Engineer: The target is a bacterial HTH arsR-type domain-containing protein: MREKSNSADMAYKVKADFLRALSHPLRLKIIEILKHGEKSVGTLVKQLGIQQSSLSRHLLALRDAGILKSRQERTTVFYSVQDHDVFHVLRPIAVMLRKKFKESESVLFNLSKE

The starting minibinder has 65 residues: SAPEEIIEKAKDFLRSKNPTKKQAKKFLKYVEFIAGLWMDEFDEEQTEKVFELEREIKRLIKEKQ

Backbone model:
């Protein structure tokens, strides 16, 4: 049975689609890098150390989801966060995860020094 | 702070004499995990620095064939 197309169902679908767009390690990393202001695609390629084609796919997906916006200046494309409220979503996740991995953090560091 | 701590640990690792490929891979996973968990507390300079250090560790791993 397919979902009913009513206002409540659409609202939850919109929320789910937004969360789905965030549900990728590289996309989360891109959003965090852009926290401090816009960056060109070239700068993002350099910082992330990945192929431009792979980066562009994720940037377009984040833009299509309304998480990022782009502007073009001559031949250069810049990306930035559309709405900084996205960090009010991401920060509680980081806080929760840091609590979960508190002991592992200390143990992993000590082992890495050996 | 965690950002300062992980950056300093990564610098120390890269100064260490001749880590094995296995040691470098293990340390890279540690740096990436901690940086990812604490990224919301990094300022712009710290963010650029930790990614630079990660790339240097990756380069070291690649050269250890």
């Amino acid at each position: 049975m397919r979902e009913k197309s009513n206002s409540a169902d659409m609202a939850y679908k919109v929320k789910a689609d937004f969360l789905r767009a965030l549900s990728h390690p590289l996309r989360l990393k891109i959003i965090e890098i852009l926290k401090h202001g816009e960056k060109s695609v070239g700068t993002l390629v350099k910082q992330l150390g990945i192929q431009q084609s792979s980066l562009s796919r994720h940037l377009l997906a984040l833009r299509d989801a309304g998480i990022l916006k782009s502007r073009q200046e001559r031949t250069t494309v810049f990306y930035s966060v559309q709405d900084h409220d996205v960090f009010h979503v991401l920060r509680p996740i980081a806080v929760m995860l840091r609590k979960k991995f508190k002991e592992s953090e200390s143990v992993l560091f000590n082992l890495s020094k050996e | 702070s965690a950002p300062e701590e992980i950056i300093e640990k990564a610098k120390d690792f890269l100064r260490s004499k001749n880590p094995t490929k296995k040691q470098a891979k293990k340390f890279l996973k540690y740096v990436e995990f901690i940086a990812g968990l604490w990224m919301d507390e990094f300022d712009e300079e710290q963010t650029e620095k930790v990614f630079e250090l990660e790339r240097e560790i990756k380069r070291l791993i690649k050269e250890k064939q």

Where does it sit?

Analyst: Its helix 2 lies along the target's helical stretch from Arg91 to Ser112, while helix 3 meets the target between Lys29 and Gln47. All structures and binding effects here are computed, not measured.

Engineer: Binder Lys9 touches target Phe109, Glu44 meets target His36 and Lys39, and Phe51 rests on target Lys29 and Ile33. True or false: lysine 9 to arginine, glutamate 44 to glutamine and phenylalanine 51 to leucine would outperform the start.

Analyst: True, as predicted, so this design becomes the reference we build on. Arg9 keeps target Phe109, Gln44 loses the salt bridge to target Lys39, and Leu51 meets target Ile33 and Gln47. Several contacts vanish, leaving the gain unexplained.

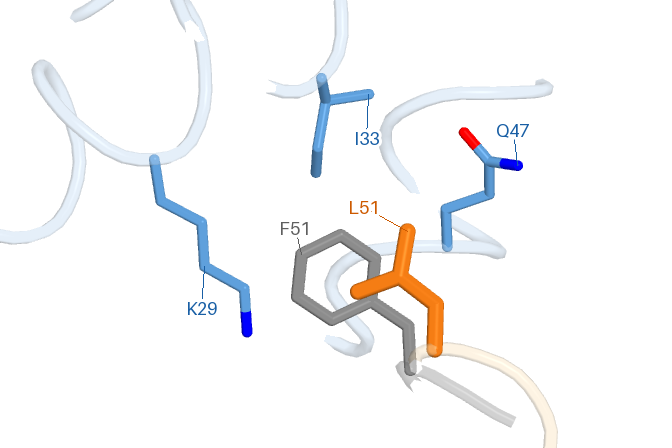
Phenylalanine 51 to leucine beside target Lys29, Ile33 and Gln47, with the old side chain gray, the new orange and the target blue. In every panel, a dashed line is a polar contact in that particular model; only those that persist from model to model count as bonds in the text.

Engineer: Binder Tyr30 covers target Leu108, Phe109 and Ser112; Phe42's backbone hydrogen-bonds to target His36. Should tyrosine 30 to glutamate and phenylalanine 42 to glutamine enter affinity maturation?

Analyst: No; they seem to undermine predicted binding severely. The backbone bond survives, but Glu30 only grazes target Ser112. A carboxylate probably suits that hydrophobic patch poorly.

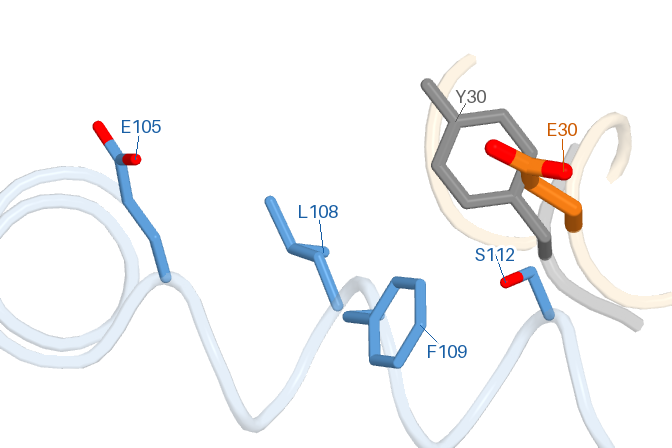
Tyrosine 30 to glutamate beside target Leu108, Phe109 and Ser112.

Engineer: Binder Trp38 lies against target Arg98 and hydrogen-bonds to Glu105. Do tyrosine 30 to serine and tryptophan 38 to tyrosine improve predicted affinity?

Analyst: No, modelled affinity is poorer. Tyr38 retains target Arg98 but not the hydrogen bond, and Ser30 holds no lasting contact, probably being too short.

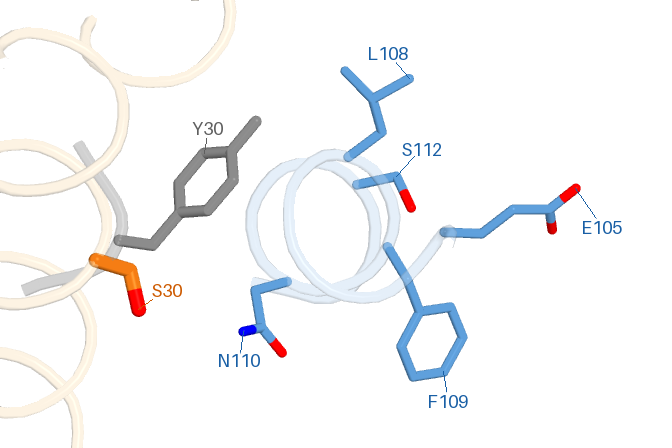
Tyrosine 30 to serine beside target Leu108, Phe109 and Ser112.

Engineer: Next to Trp38, binder Met39 touches target Glu32. True or false: tryptophan 38 to phenylalanine with methionine 39 to glutamate would beat the reference.

Analyst: False, it is predicted to underperform badly. No reliable arrangement emerges, so repulsion from target Glu32 is only a guess.

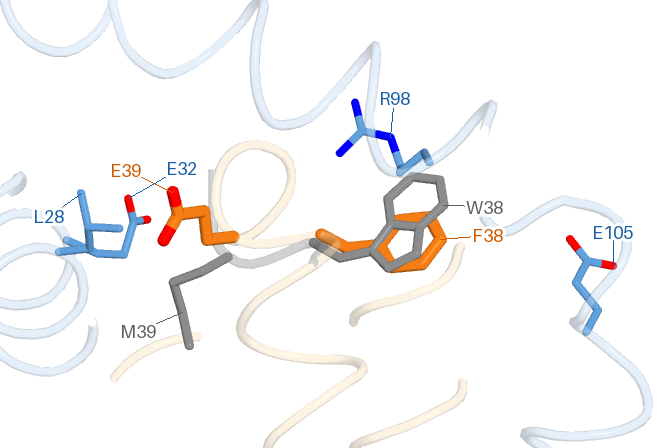
Tryptophan 38 to phenylalanine and methionine 39 to glutamate beside target Glu32, Arg98 and Glu105.

Engineer: Binder Gly36 skims target Glu32, and Leu37 meets target Arg98 and Phe101. Should glycine 36 to tyrosine, leucine 37 to glutamine and tryptophan 38 to lysine go forward?

Analyst: No; computed binding suffers greatly. The binder's placement is uncertain, though losing two hydrophobic side chains may contribute.

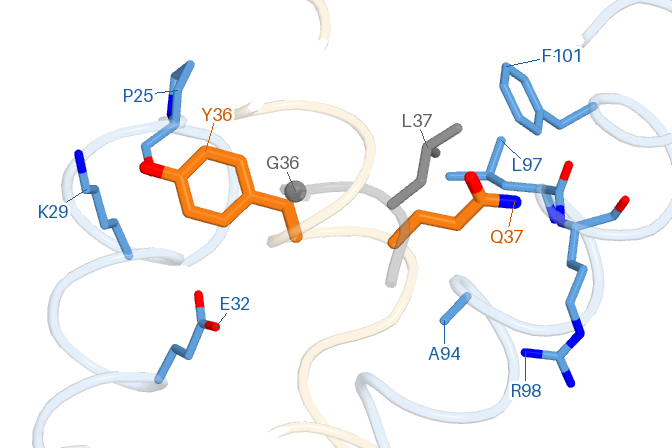
Leucine 37 to glutamine and glycine 36 to tyrosine beside target Glu32, Arg98 and Phe101.

Engineer: Binder Ile34 touches target Glu105, and Leu51 touches target Ile33 and Gln47. Do isoleucine 34 to leucine and leucine 51 to tyrosine give better expected affinity?

Analyst: No, it is predicted to be far poorer. Leu34 adds target Ser104 and Leu108, and Tyr51 meets target Lys29 and Ile33. However, binder Tyr30 and Phe33 lose contacts, suggesting that helix 2 sits less well.

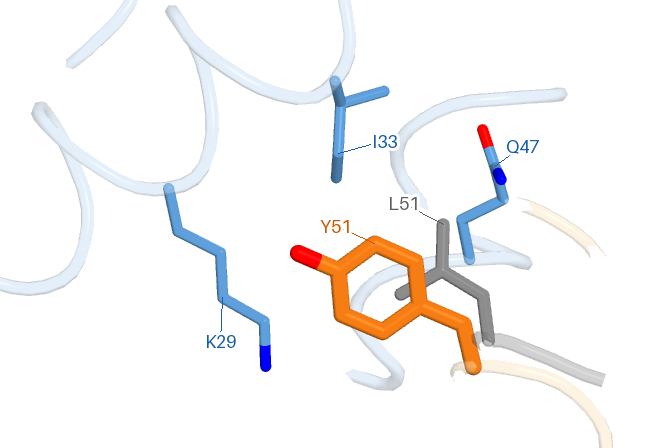
Leucine 51 to tyrosine beside target Lys29, Ile33 and Gln47.

Engineer: Binder Glu48 forms a salt bridge with target Lys39, while Trp38 leans on target Arg98. True or false: tryptophan 38 to aspartate with glutamate 48 to asparagine would outperform the reference.

Analyst: False, it is expected to underperform. Asp38 pairs with target Arg98, and Asn48 hydrogen-bonds to target Lys39 and Gln47, but binder Glu41 loses target Arg91. A new charge pair may not repay the lost ring.

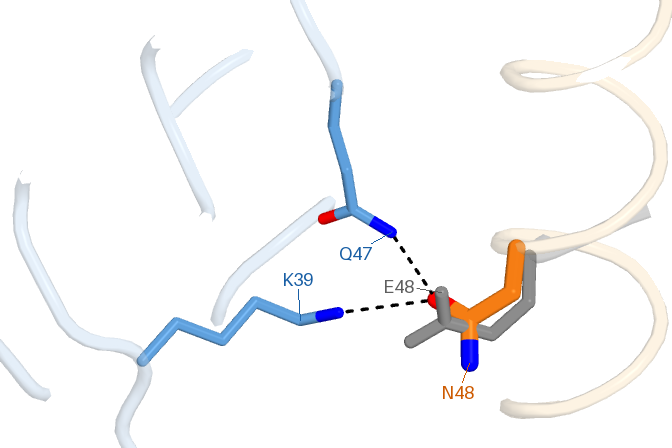
Glutamate 48 to asparagine beside target Lys39 and Gln47.

Engineer: Binder Arg55 brushes target Lys46 and Gln47, and Lys58 brushes target Leu48. Should arginine 55 to alanine and lysine 58 to isoleucine enter maturation?

Analyst: Optional; predicted binding seems unaffected, and the reference stays. Ala55 grazes target Lys46 and Ile58 makes no consistent contact. The old contacts probably add little.

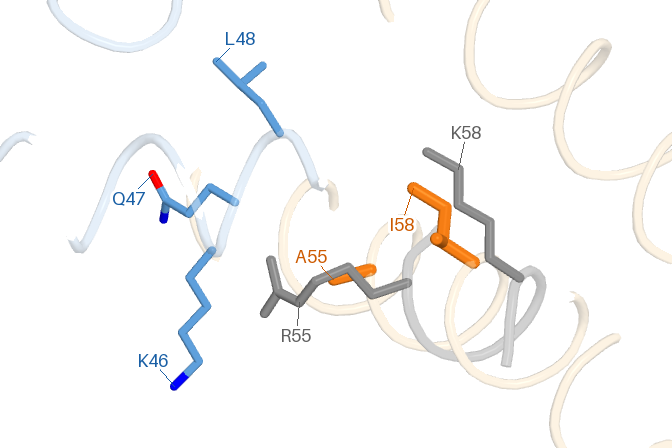
Arginine 55 to alanine and lysine 58 to isoleucine beside target Lys46, Gln47 and Leu48.

Engineer: Binder Phe33 covers target Phe101 and Leu108, Ile34 touches target Glu105, and Glu54 pairs with target Lys29. Do phenylalanine 33 to histidine, isoleucine 34 to leucine and glutamate 54 to lysine raise modelled affinity?

Analyst: No, predicted affinity is much poorer, with no dependable structure. Weaker hydrophobic packing and repulsion from target Lys29 are possible causes.

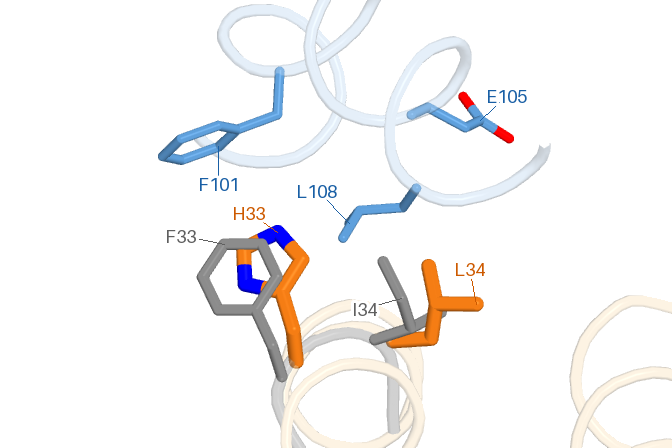
Phenylalanine 33 to histidine and isoleucine 34 to leucine beside target Phe101, Glu105 and Leu108.

Engineer: Binder Gln23 skims target Ser112, Lys113 and Glu114. True or false: glutamine 23 to asparagine with tryptophan 38 to serine would beat the reference.

Analyst: False, it is predicted to fall short. Asn23 stays peripheral, Ser38 hardly reaches target Arg98, and binder Glu41 loses target Arg91. The missing indole is the likelier cause.

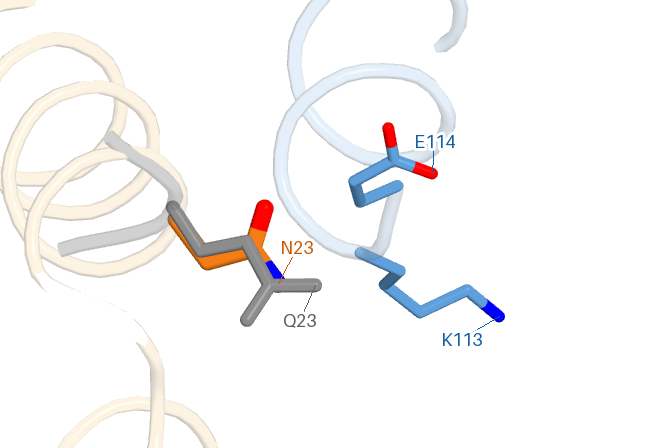
Glutamine 23 to asparagine beside target Lys113 and Glu114.

Engineer: Binder Ala2 has no stable target contact, and Glu48 pairs with target Lys39. Should alanine 2 to lysine and glutamate 48 to aspartate go forward?

Analyst: Yes; they seem to boost predicted binding, and both join the reference. Lys2 forms a salt bridge with target Glu105, while Asp48 keeps target Lys39 and hydrogen-bonds to Gln47. Either added polar contact could explain the gain.

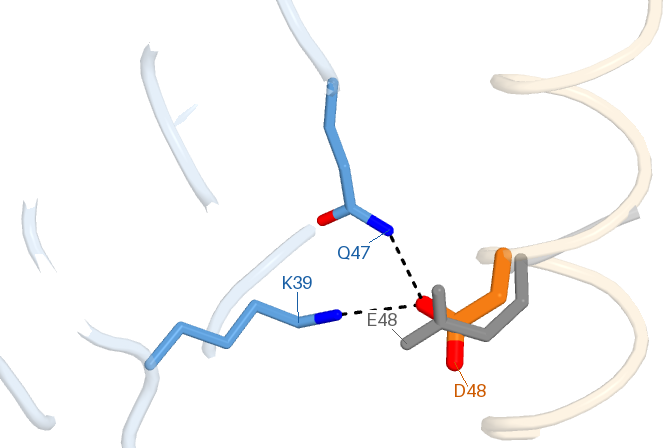
Glutamate 48 to aspartate beside target Lys39 and Gln47.

Engineer: Binder Leu37 nestles against target Leu97 and Phe101, and Glu41 pairs with target Arg91 and Arg98. Do leucine 37 to threonine and glutamate 41 to glutamine improve computed affinity?

Analyst: No, predicted affinity drops sharply. Thr37 keeps only the backbone bond to target Arg98, and neutral Gln41 forms neither salt bridge. Both losses plausibly matter.

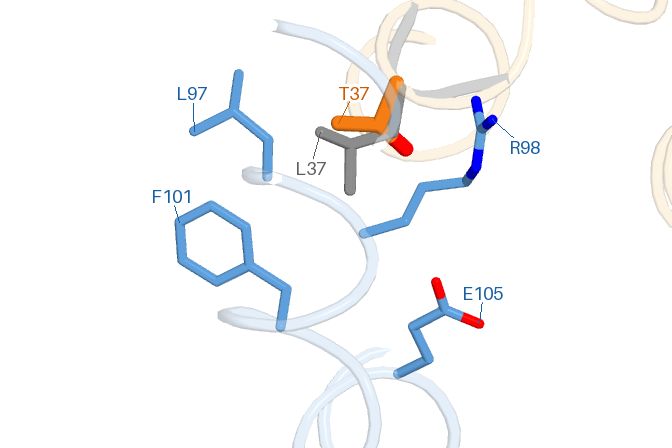
Leucine 37 to threonine beside target Leu97, Arg98 and Phe101.

Engineer: Binder Tyr30 still covers its hydrophobic patch, and Asp48 holds target Lys39 and Gln47. True or false: tyrosine 30 to asparagine with aspartate 48 to lysine would outperform the reference.

Analyst: False, it is modelled to underperform. Asn30 merely grazes target Leu108, and Lys48 scarcely reaches target Gln47. Lost packing and a lost salt bridge are the likely costs.

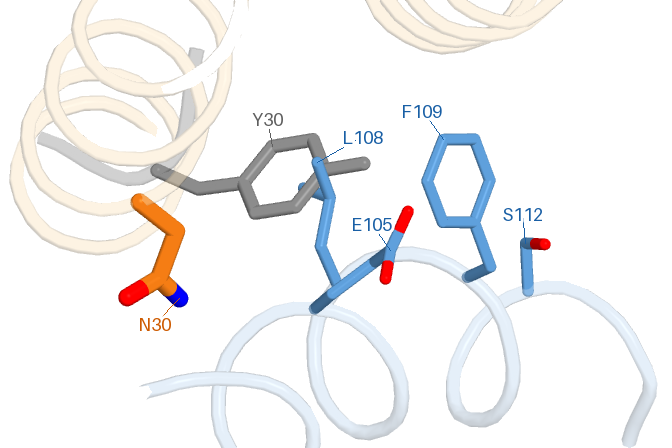
Tyrosine 30 to asparagine beside target Leu108, Phe109 and Ser112.

Engineer: Binder Ile34 touches target Glu105; Arg55 now lies against target Lys46 and Gln47. Should isoleucine 34 to valine and arginine 55 to leucine enter maturation?

Analyst: Yes; predicted binding improves, making this design the reference. Val34 keeps target Glu105, and Leu55 keeps target Gln47. Removing a positive charge beside target Lys46 may help, though the earlier design with Ala55 only ties.

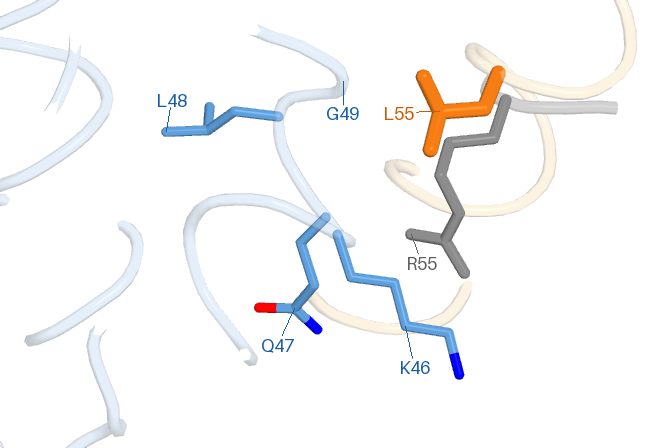
Arginine 55 to leucine beside target Lys46 and Gln47.

Engineer: Binder Val34 and Met39 touch target Glu105 and Glu32, respectively. Do valine 34 to aspartate and methionine 39 to lysine give better predicted affinity?

Analyst: No, computed affinity is far poorer. Both contacts persist, but Asp34 puts negative charge beside target Glu105, which loses its bridge to binder Lys2. Repulsion is a likely cause.

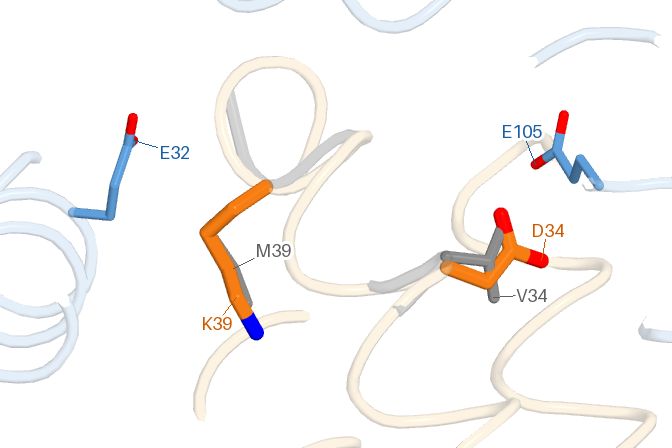
Valine 34 to aspartate and methionine 39 to lysine beside target Glu32 and Glu105.

Engineer: Binder Tyr30 covers target Leu108 and Phe109, and Leu55 touches target Gln47. True or false: tyrosine 30 to alanine with leucine 55 to arginine would beat the reference.

Analyst: False, it is predicted to underperform. Ala30 reaches only target Leu108, and Arg55 restores positive charge beside target Lys46. Either could hurt.

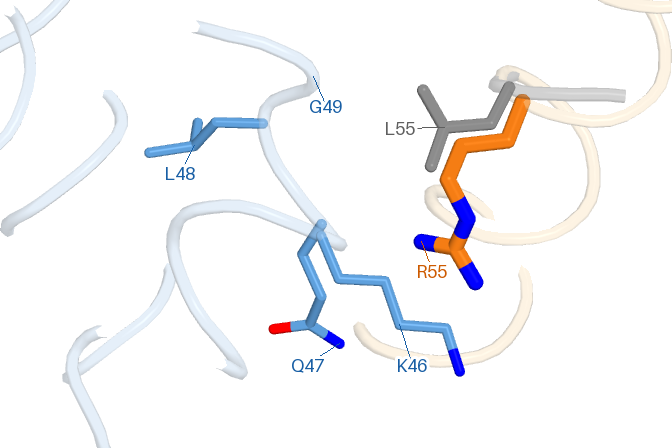
Leucine 55 to arginine beside target Lys46 and Gln47.

Engineer: Which design comes out best?

Analyst: The one carrying Lys2, Arg9, Val34, Gln44, Asp48, Leu51 and Leu55. Its interface is confidently modelled, and its predicted binding is far better than the start's: SKPEEIIERAKDFLRSKNPTKKQAKKFLKYVEFVAGLWMDEFDQEQTDKVLELELEIKRLIKEKQ

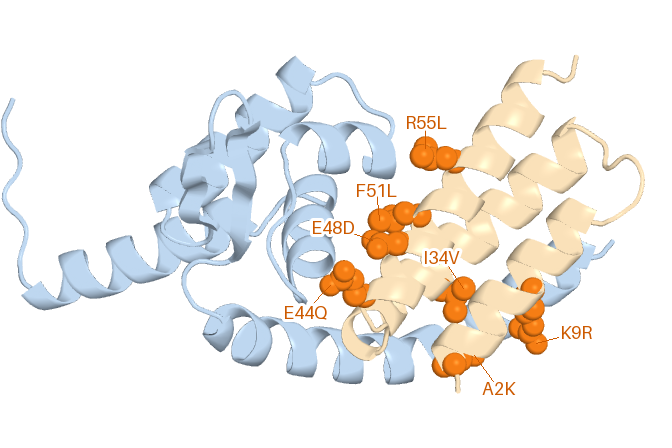
The final complex, target pale blue and binder pale orange, with side chains that differ from the start as orange spheres.

Engineer: What does this target want from a binder?

Analyst: The replacements come in groups, so individual roles are inferred. The predictions favor large hydrophobic side chains on binder helix 2: Tyr30, Phe33 and Leu37 along the target's strip from Leu97 to Phe109, and Trp38 against target Arg98. Position 34 suits valine or isoleucine, while leucines at 51 and 55 suit the surface around target Ile33 and Gln47.

They also favor complementary charges: binder Asp40 and Glu41 facing target Arg91 and Arg98, Asp48 facing target Lys39, Glu54 facing target Lys29, and Lys2 facing target Glu105. They argue against shrinking binder Tyr30 or Trp38, making positions 33 or 37 polar, removing the acids at 41, 48 or 54, or placing an acid beside target Glu105.